Mutating a minibinder against a bacterial ProQ/FinO domain-containing protein

Target sequence: MSNSSLKEQLEAAAFKLVGTSEKKKTILKKQKSAMLDYFQYGVELLKAHFPCCFKDPNEIQPLKVGIKQDLVKRLGGLEDVVINDKACMIKSLNYYVNTIAYHKRVLVGTARVDLDGNAVGMVTAEEALYAEQRRQHKQQSKVSA

Starting binder sequence: MSEIEKIEEIKLKMQDILSKIIDILVEIAEKVPKGSSEIKETLLLAIDIAHDIEKKLFEMLMDILEEEEKQ

All structures and binding outcomes described here are computed predictions, not measurements.

Mutant 1. Per the model, binding after F58V moves downward relative to the baseline, the best design so far, which here is the starting binder. Phe58, on the binder's second helix, packs against the target's Leu28, Gln31, Lys32 and Met35. The mutant has no reliable pose, so its contacts are unknown, but valine is probably too short to cover the surface that the ring spans.

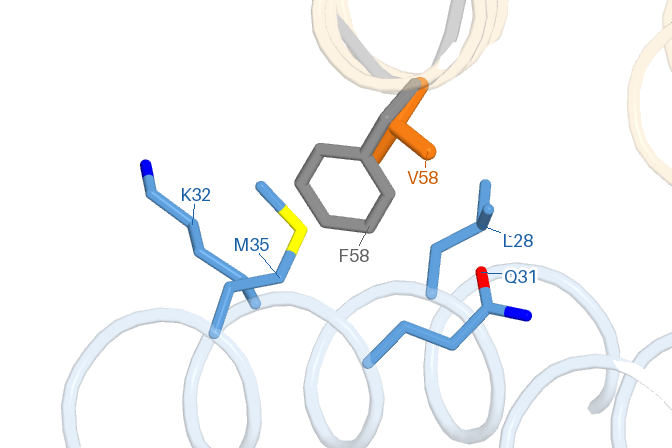
F58V beside target Leu28, Gln31, Lys32 and Met35, with the old side chain in gray, the new one in orange and target residues in blue. The close-ups each come from a single predicted structure, whose polar contacts are dashed; the text follows the consensus of the predictions, so the two can differ.

Mutant 2. In the presence of L45F, predicted binding to the target appears greatly diminished. The binder's Leu45, also on the second helix, makes a hydrophobic contact with target Val72. Phenylalanine could in principle do the same, yet the model cannot place the mutant with confidence, and the contacts do not explain the loss.

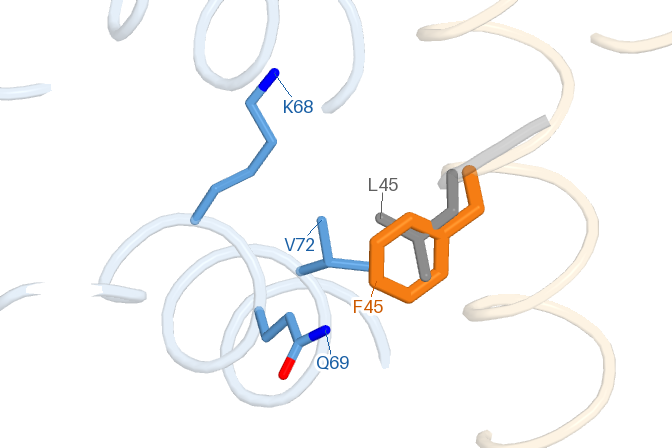
L45F with target Lys68, Gln69 and Val72.

Mutant 3. With D23Y, V26L and D48E, the computed affinity of the binder for the target falls steeply. On the first helix, Asp23 has no lasting target contact, while Val26 rests on target Ile83 and Asn84. On the second, Asp48 forms salt bridges with target Lys68 and Lys91 and touches Ile90. Glutamate keeps the charge but reaches farther, which may spoil that geometry. No dependable pose emerges, and any of the mutations could be responsible.

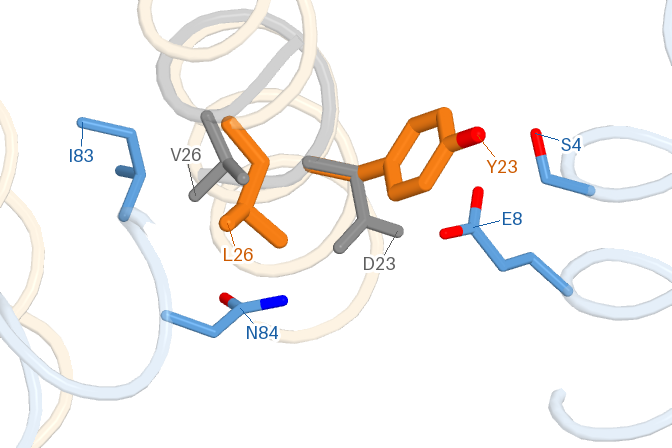
D23Y and V26L near target Ser4, Glu8, Ile83 and Asn84, with the mutant laid onto the baseline's pose.

Mutant 4. The model suggests that H51M with E66D leaves affinity for the target higher than before. Binder Met51 lies against target Lys91 as histidine did, and its flexible, nonpolar chain may suit the hydrocarbon stem of that lysine. Binder Glu66 had no stable partner, whereas Asp66 forms a salt bridge with target Lys25. The binder's loop residue Lys34 also pairs with target Glu79. Either mutation may account for the gain, and both enter the baseline.

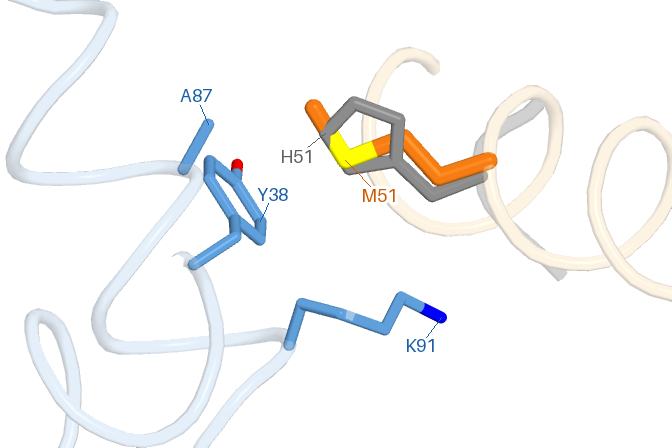
H51M with target Tyr38, Ala87 and Lys91.

Mutant 5. In comparison to the baseline, the binder carrying E9K, D48H and F58W shows a large loss of predicted affinity. Binder Glu9 has no persistent contact in this baseline. Histidine at 48, however, removes the negative charge between target Lys68 and Lys91, and tryptophan at 58 puts a larger ring at the patch around target Leu28 and Met35. Both are plausible causes, but the pose is too uncertain to show what happens.

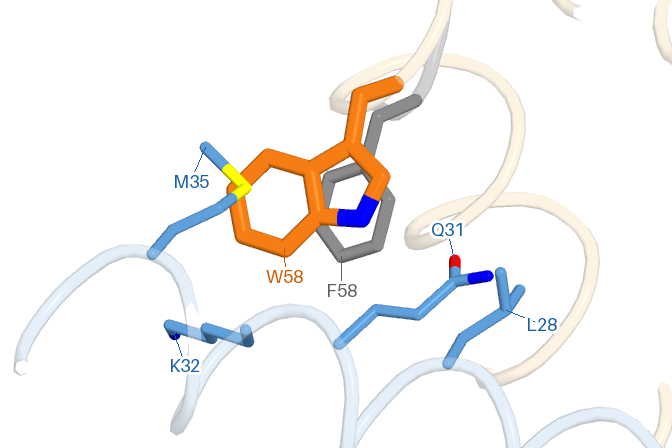
F58W near target Leu28, Gln31, Lys32 and Met35, with the mutant laid onto the baseline's pose.

Mutant 6. Per the model, binding after D23A moves sharply downward from the baseline. In the current complex, binder Asp23 touches and hydrogen-bonds to target Ser5. Alanine cannot make that bond with its side chain, and the binder docks differently, with Ala23 against target Ile83. The aspartate may help set the orientation, although it had no such contact in the starting design, so the bond is at best a partial explanation.

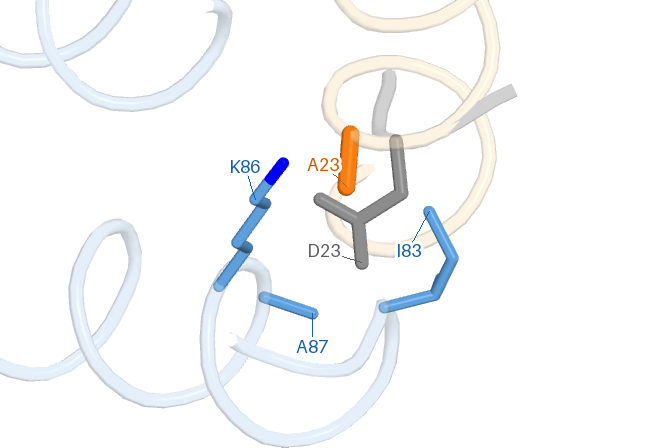
D23A near target Ile83, Lys86 and Ala87, with the baseline binder laid onto the mutant's pose.

Mutant 7. In the presence of K40I, modelled binding appears enhanced. Lys40, early in the binder's second helix, touches target Gly76 and Ile83 but holds its positive charge close to target Lys86. Isoleucine keeps the Gly76 contact and carries no charge. Relief of repulsion is the likely benefit, since other contacts actually recede: binder Lys34 loses its salt bridge to target Glu79, and binder Leu44 leaves target Leu75 and Ile83. K40I is carried forward.

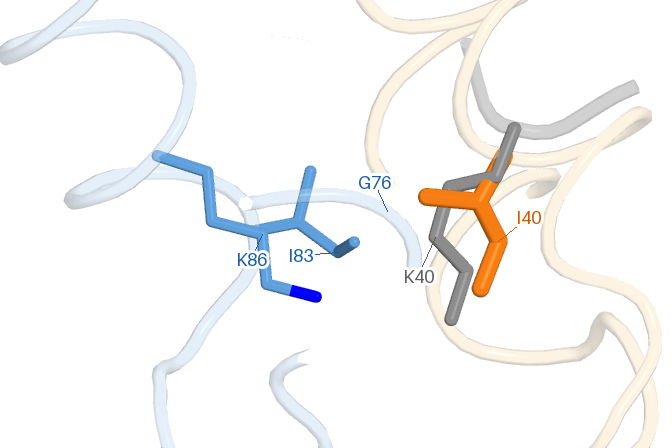
K40I with target Gly76, Ile83 and Lys86.

Mutant 8. With S37G, the expected affinity stays about where it was. Binder Ser37 sits against target Gly76, which glycine only grazes. This small contact seems to contribute little, and the baseline keeps its serine.

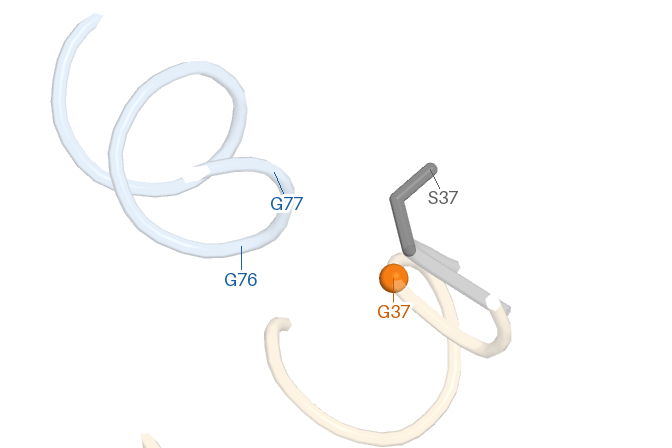
S37G with target Gly76 and Gly77.

Mutant 9. The model suggests that combining L44G, D48N and M62E leaves affinity lower than before. Glycine gives up the packing of binder Leu44 on target Lys86 and Ile90, and it tends to weaken helices. Asn48 lacks the aspartate's salt bridges and lies against target Lys68 and Gln69. The binder adopts another pose, in which position 62 leaves target Leu28 and meets Arg134, His137 and Lys138. Its new salt bridge and hydrogen bond there apparently cannot make up for the original interface.

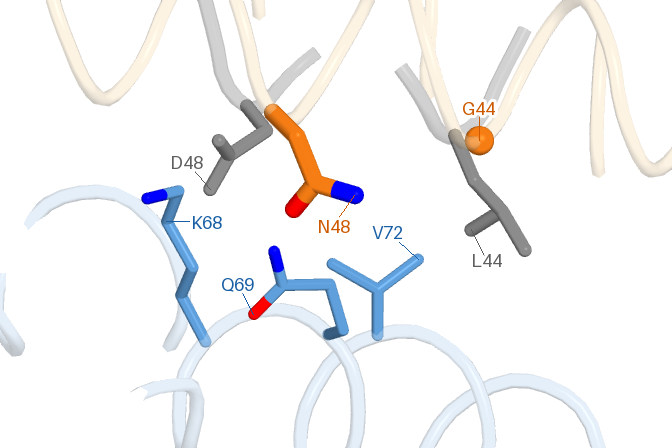
D48N and L44G near target Lys68, Gln69 and Val72, with the baseline binder laid onto the mutant's pose.

Mutant 10. Compared with the baseline, the binder carrying V26K and E41D shows a loss of computed affinity. Binder Lys26 retains valine's contacts with target Ile83 and Asn84 and adds a hydrogen bond to the latter, but it brings a charge beside a hydrophobic side chain. The shorter Asp41 keeps target Val72 and loses Lys73. Elsewhere, binder Ser19 hydrogen-bonds to target Glu8, which also comes close to the like charge of binder Glu54. The added hydrogen bonds do not seem to repay these costs.

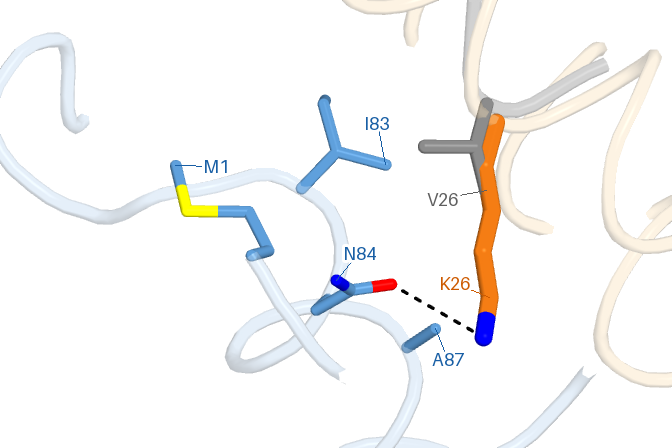
V26K with target Met1, Ile83, Asn84 and Ala87.

Mutant 11. Per the model, binding after D48N and E69S moves downward. Binder Asn48 still touches target Ile90 and hydrogen-bonds to Lys68, but the salt bridges to Lys68 and Lys91 are gone. Near the binder's C-terminus, Ser69 only brushes target Lys25, with which glutamate formed a salt bridge. Binder Leu44 regains target Leu75, yet removing acids from a lysine-rich surface probably costs more. How the cost divides between the mutations is unknown.

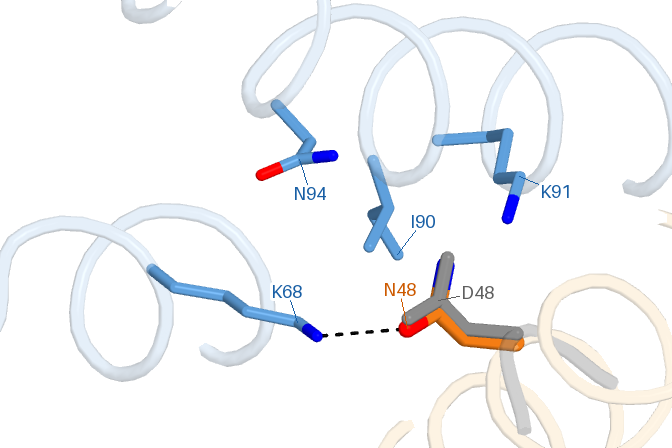
D48N with target Lys68, Ile90, Lys91 and Asn94.

Mutant 12. In the presence of L12N, L65I and E69R, predicted binding appears diminished. Binder position 12 has no regular contact before or after. Ile65 keeps leucine's contact with target Lys24 but loses Lys25, and Arg69 replaces the salt bridge to Lys25 with a nearby like charge. The pose shifts, and binder Lys55 and Phe58 both lose target Met35. Repulsion at the helix end may be what unsettles the packing farther along.

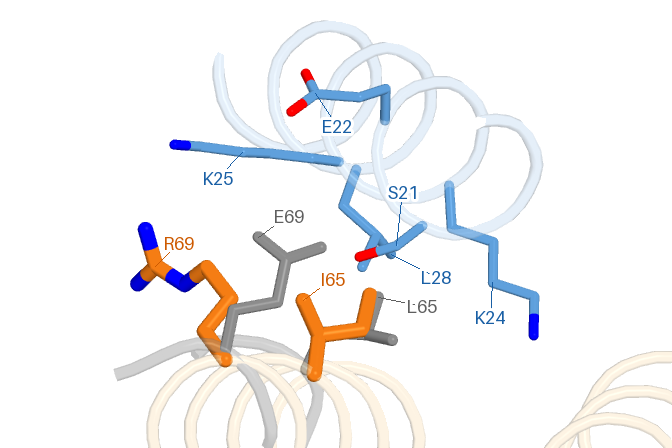
L65I and E69R with target Ser21, Glu22, Lys24, Lys25 and Leu28.

Mutant 13. With D16A, L65V and E69M, the modelled affinity rises. Binder position 16 makes no sustained contact as either residue. Val65, though smaller than leucine, touches target Leu28 as well as Lys24 and Lys25. Met69 trades the salt bridge for packing along target Ser21, Glu22 and Lys25, and binder Glu68 gains a salt bridge with target Lys24. The helix end seems to fit more snugly, with binder Asp66 still available to offset the lysine's charge. All three mutations join the baseline, their separate effects unresolved.

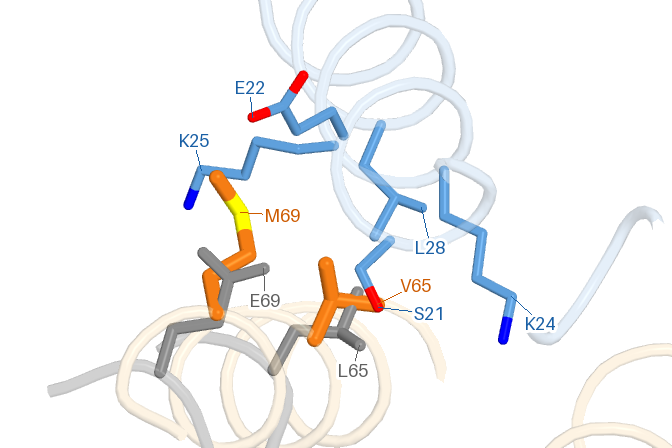
L65V and E69M with target Ser21, Glu22, Lys24, Lys25 and Leu28.

Mutant 14. The model suggests that K34R, E41F and F58M together leave affinity far lower than before. In the baseline, binder Lys34 touches target Glu79, Glu41 lies on target Val72 and Lys73, and Phe58 covers the patch from target Leu28 to Met35. The mutant yields no trustworthy pose. Losing the flat ring at 58 is a reasonable suspect, given F58V, but so is exchanging an acid for a bulky aromatic beside target Lys73.

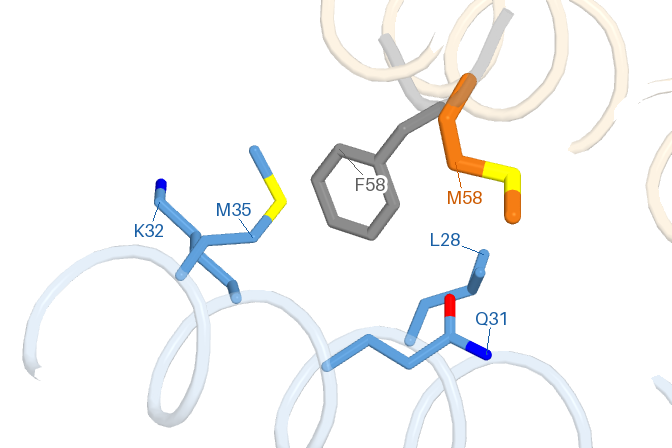
F58M near target Leu28, Gln31, Lys32 and Met35, with the mutant laid onto the baseline's pose.

Mutant 15. Relative to the baseline, the binder carrying E5Q, S37N and L44I shows a large loss of expected affinity. Binder position 5 stays free of steady contacts, and Asn37 touches target Gly76 as serine did. Ile44 adds target Leu75 and Ile83 to Lys86 and Ile90, while binder Leu12 and Ile47 pick up target Leu17 and Ala87. However, binder Glu30 and Ile40 lose target Ile83, and binder Leu61 loses target Leu28. Isoleucine's branch near the backbone may displace its neighbors, but these trades do not clearly explain so large a drop.

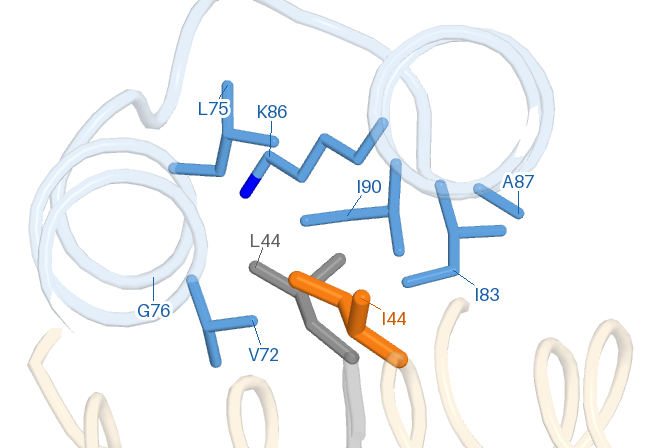
L44I with target Val72, Leu75, Gly76, Ile83, Lys86, Ala87 and Ile90.

Mutant 16. Per the model, binding after E30L, M62L and V65K moves far downward. The binder takes a different pose: position 30 moves from target Ile83 to Lys86 and Ile90, and position 62 from target Lys25 and Leu28 to Lys32. Binder Lys65 keeps none of valine's contacts. A positive charge is probably unwelcome beside target Lys24 and Lys25, though the other mutations may contribute.

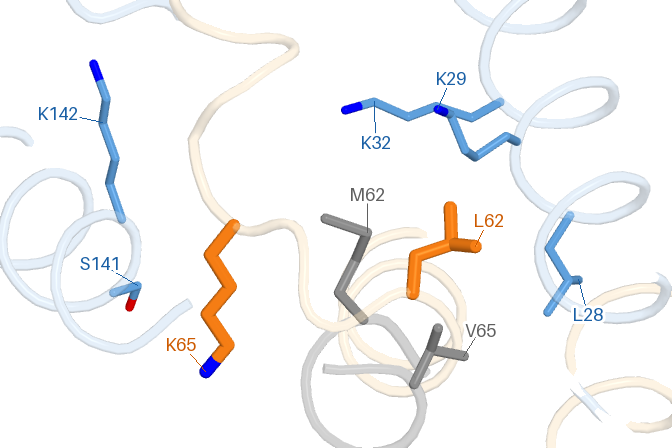
V65K and M62L near target Leu28, Lys29, Lys32, Ser141 and Lys142, with the baseline binder laid onto the mutant's pose.

Mutant 17. In the presence of Q15M, K55H and M62E, computed binding appears enhanced. Binder position 15 has no consistent contact either way. His55 keeps lysine's packing on target Met35 and Phe39 and adds Lys91, where a mostly neutral ring should suit better than a positive charge. Glu62 exchanges packing on target Lys25 and Leu28 for a salt bridge with Lys32. M62E was also in mutant 9, and may be useful only while binder Leu44 and Asp48 hold the pose. The three mutations are carried forward together.

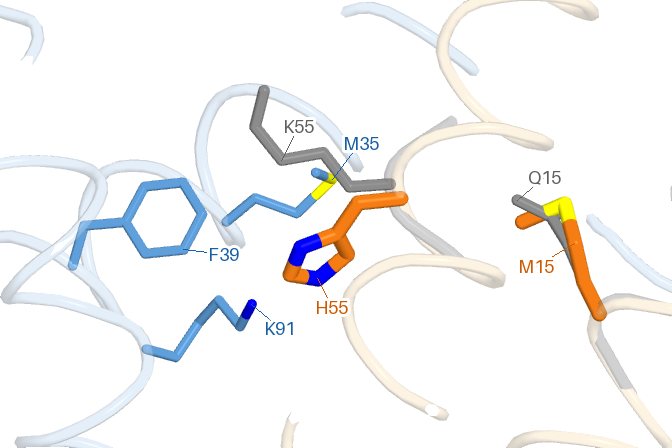
K55H and Q15M, shown with target Met35, Phe39 and Lys91.

Mutant 18. With L45Y, the predicted affinity stays roughly level. Binder Tyr45 rests on target Val72 just as leucine does. An aromatic ring can therefore fit here, and bulk alone is unlikely to explain the L45F result. The hydroxyl group or the intervening mutations may make the difference. Leu45 is retained.

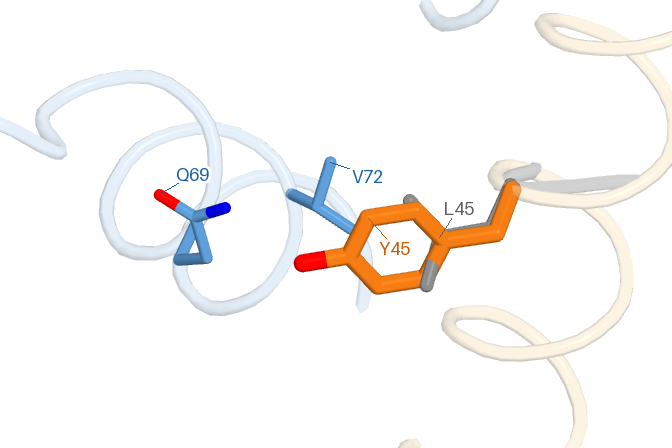
L45Y with target Gln69 and Val72.

Mutant 19. The model suggests that E30Q leaves affinity about where it was. Glutamate and glutamine at this first-helix position both lie against target Ile83, so the contact probably depends on their shared shape more than on charge. The baseline keeps Glu30.

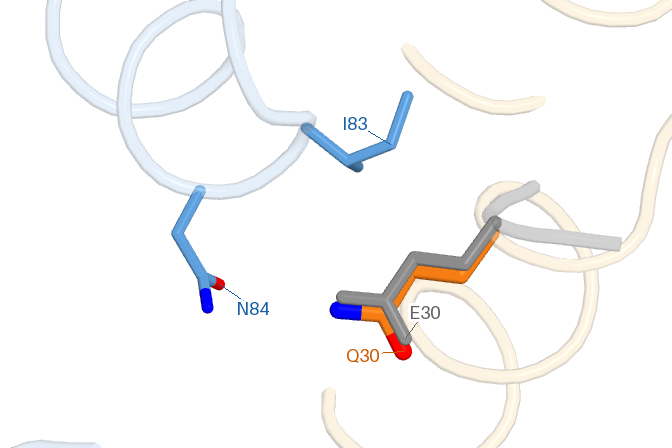
E30Q with target Ile83 and Asn84.

The best design overall is mutant 17, which carries Q15M, D16A, K40I, H51M, K55H, M62E, L65V, E66D and E69M. Its interface is modelled with confidence, and it is predicted to bind far better than the starting binder.

Final binder sequence: MSEIEKIEEIKLKMMAILSKIIDILVEIAEKVPKGSSEIIETLLLAIDIAMDIEHKLFEMLEDIVDEEMKQ

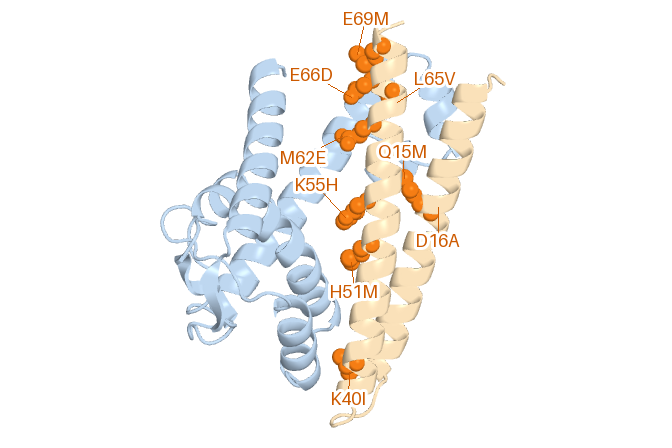
The final complex, with the target in pale blue, the binder in pale orange and the side chains that differ from the start as orange spheres.

Against this target, the predictions favor a long helix that lays nonpolar side chains on exposed hydrophobic patches and sets acids beside the surrounding lysines. The favored packing residues are the binder's Phe58 on target Leu28 and Met35, Leu44 on target Lys86 and Ile90, and Val26 and Ile40 around target Ile83. Binder Met51 and His55 cover target Lys91, Met35 and Phe39, while Val65 and Met69 fit the region around target Lys24 and Lys25. Among the acids, binder Asp48 pairs with target Lys68 and Lys91, Asp52 with Lys91, Glu62 with Lys32, Asp66 with Lys25, and Glu68 with Lys24. The binder tolerates glutamine at 30, glycine at 37 and tyrosine at 45, without predicted gain.

The predictions disfavor positive charge at binder positions 40, 65 and 69, all near target lysines, along with D23A and L45F in the backgrounds tested. Every mutant that replaces binder Leu44, Asp48 or Phe58 is predicted to bind more weakly. Of these three positions, only 58 is tested alone, so the case for the others rests on combined mutations and their contacts.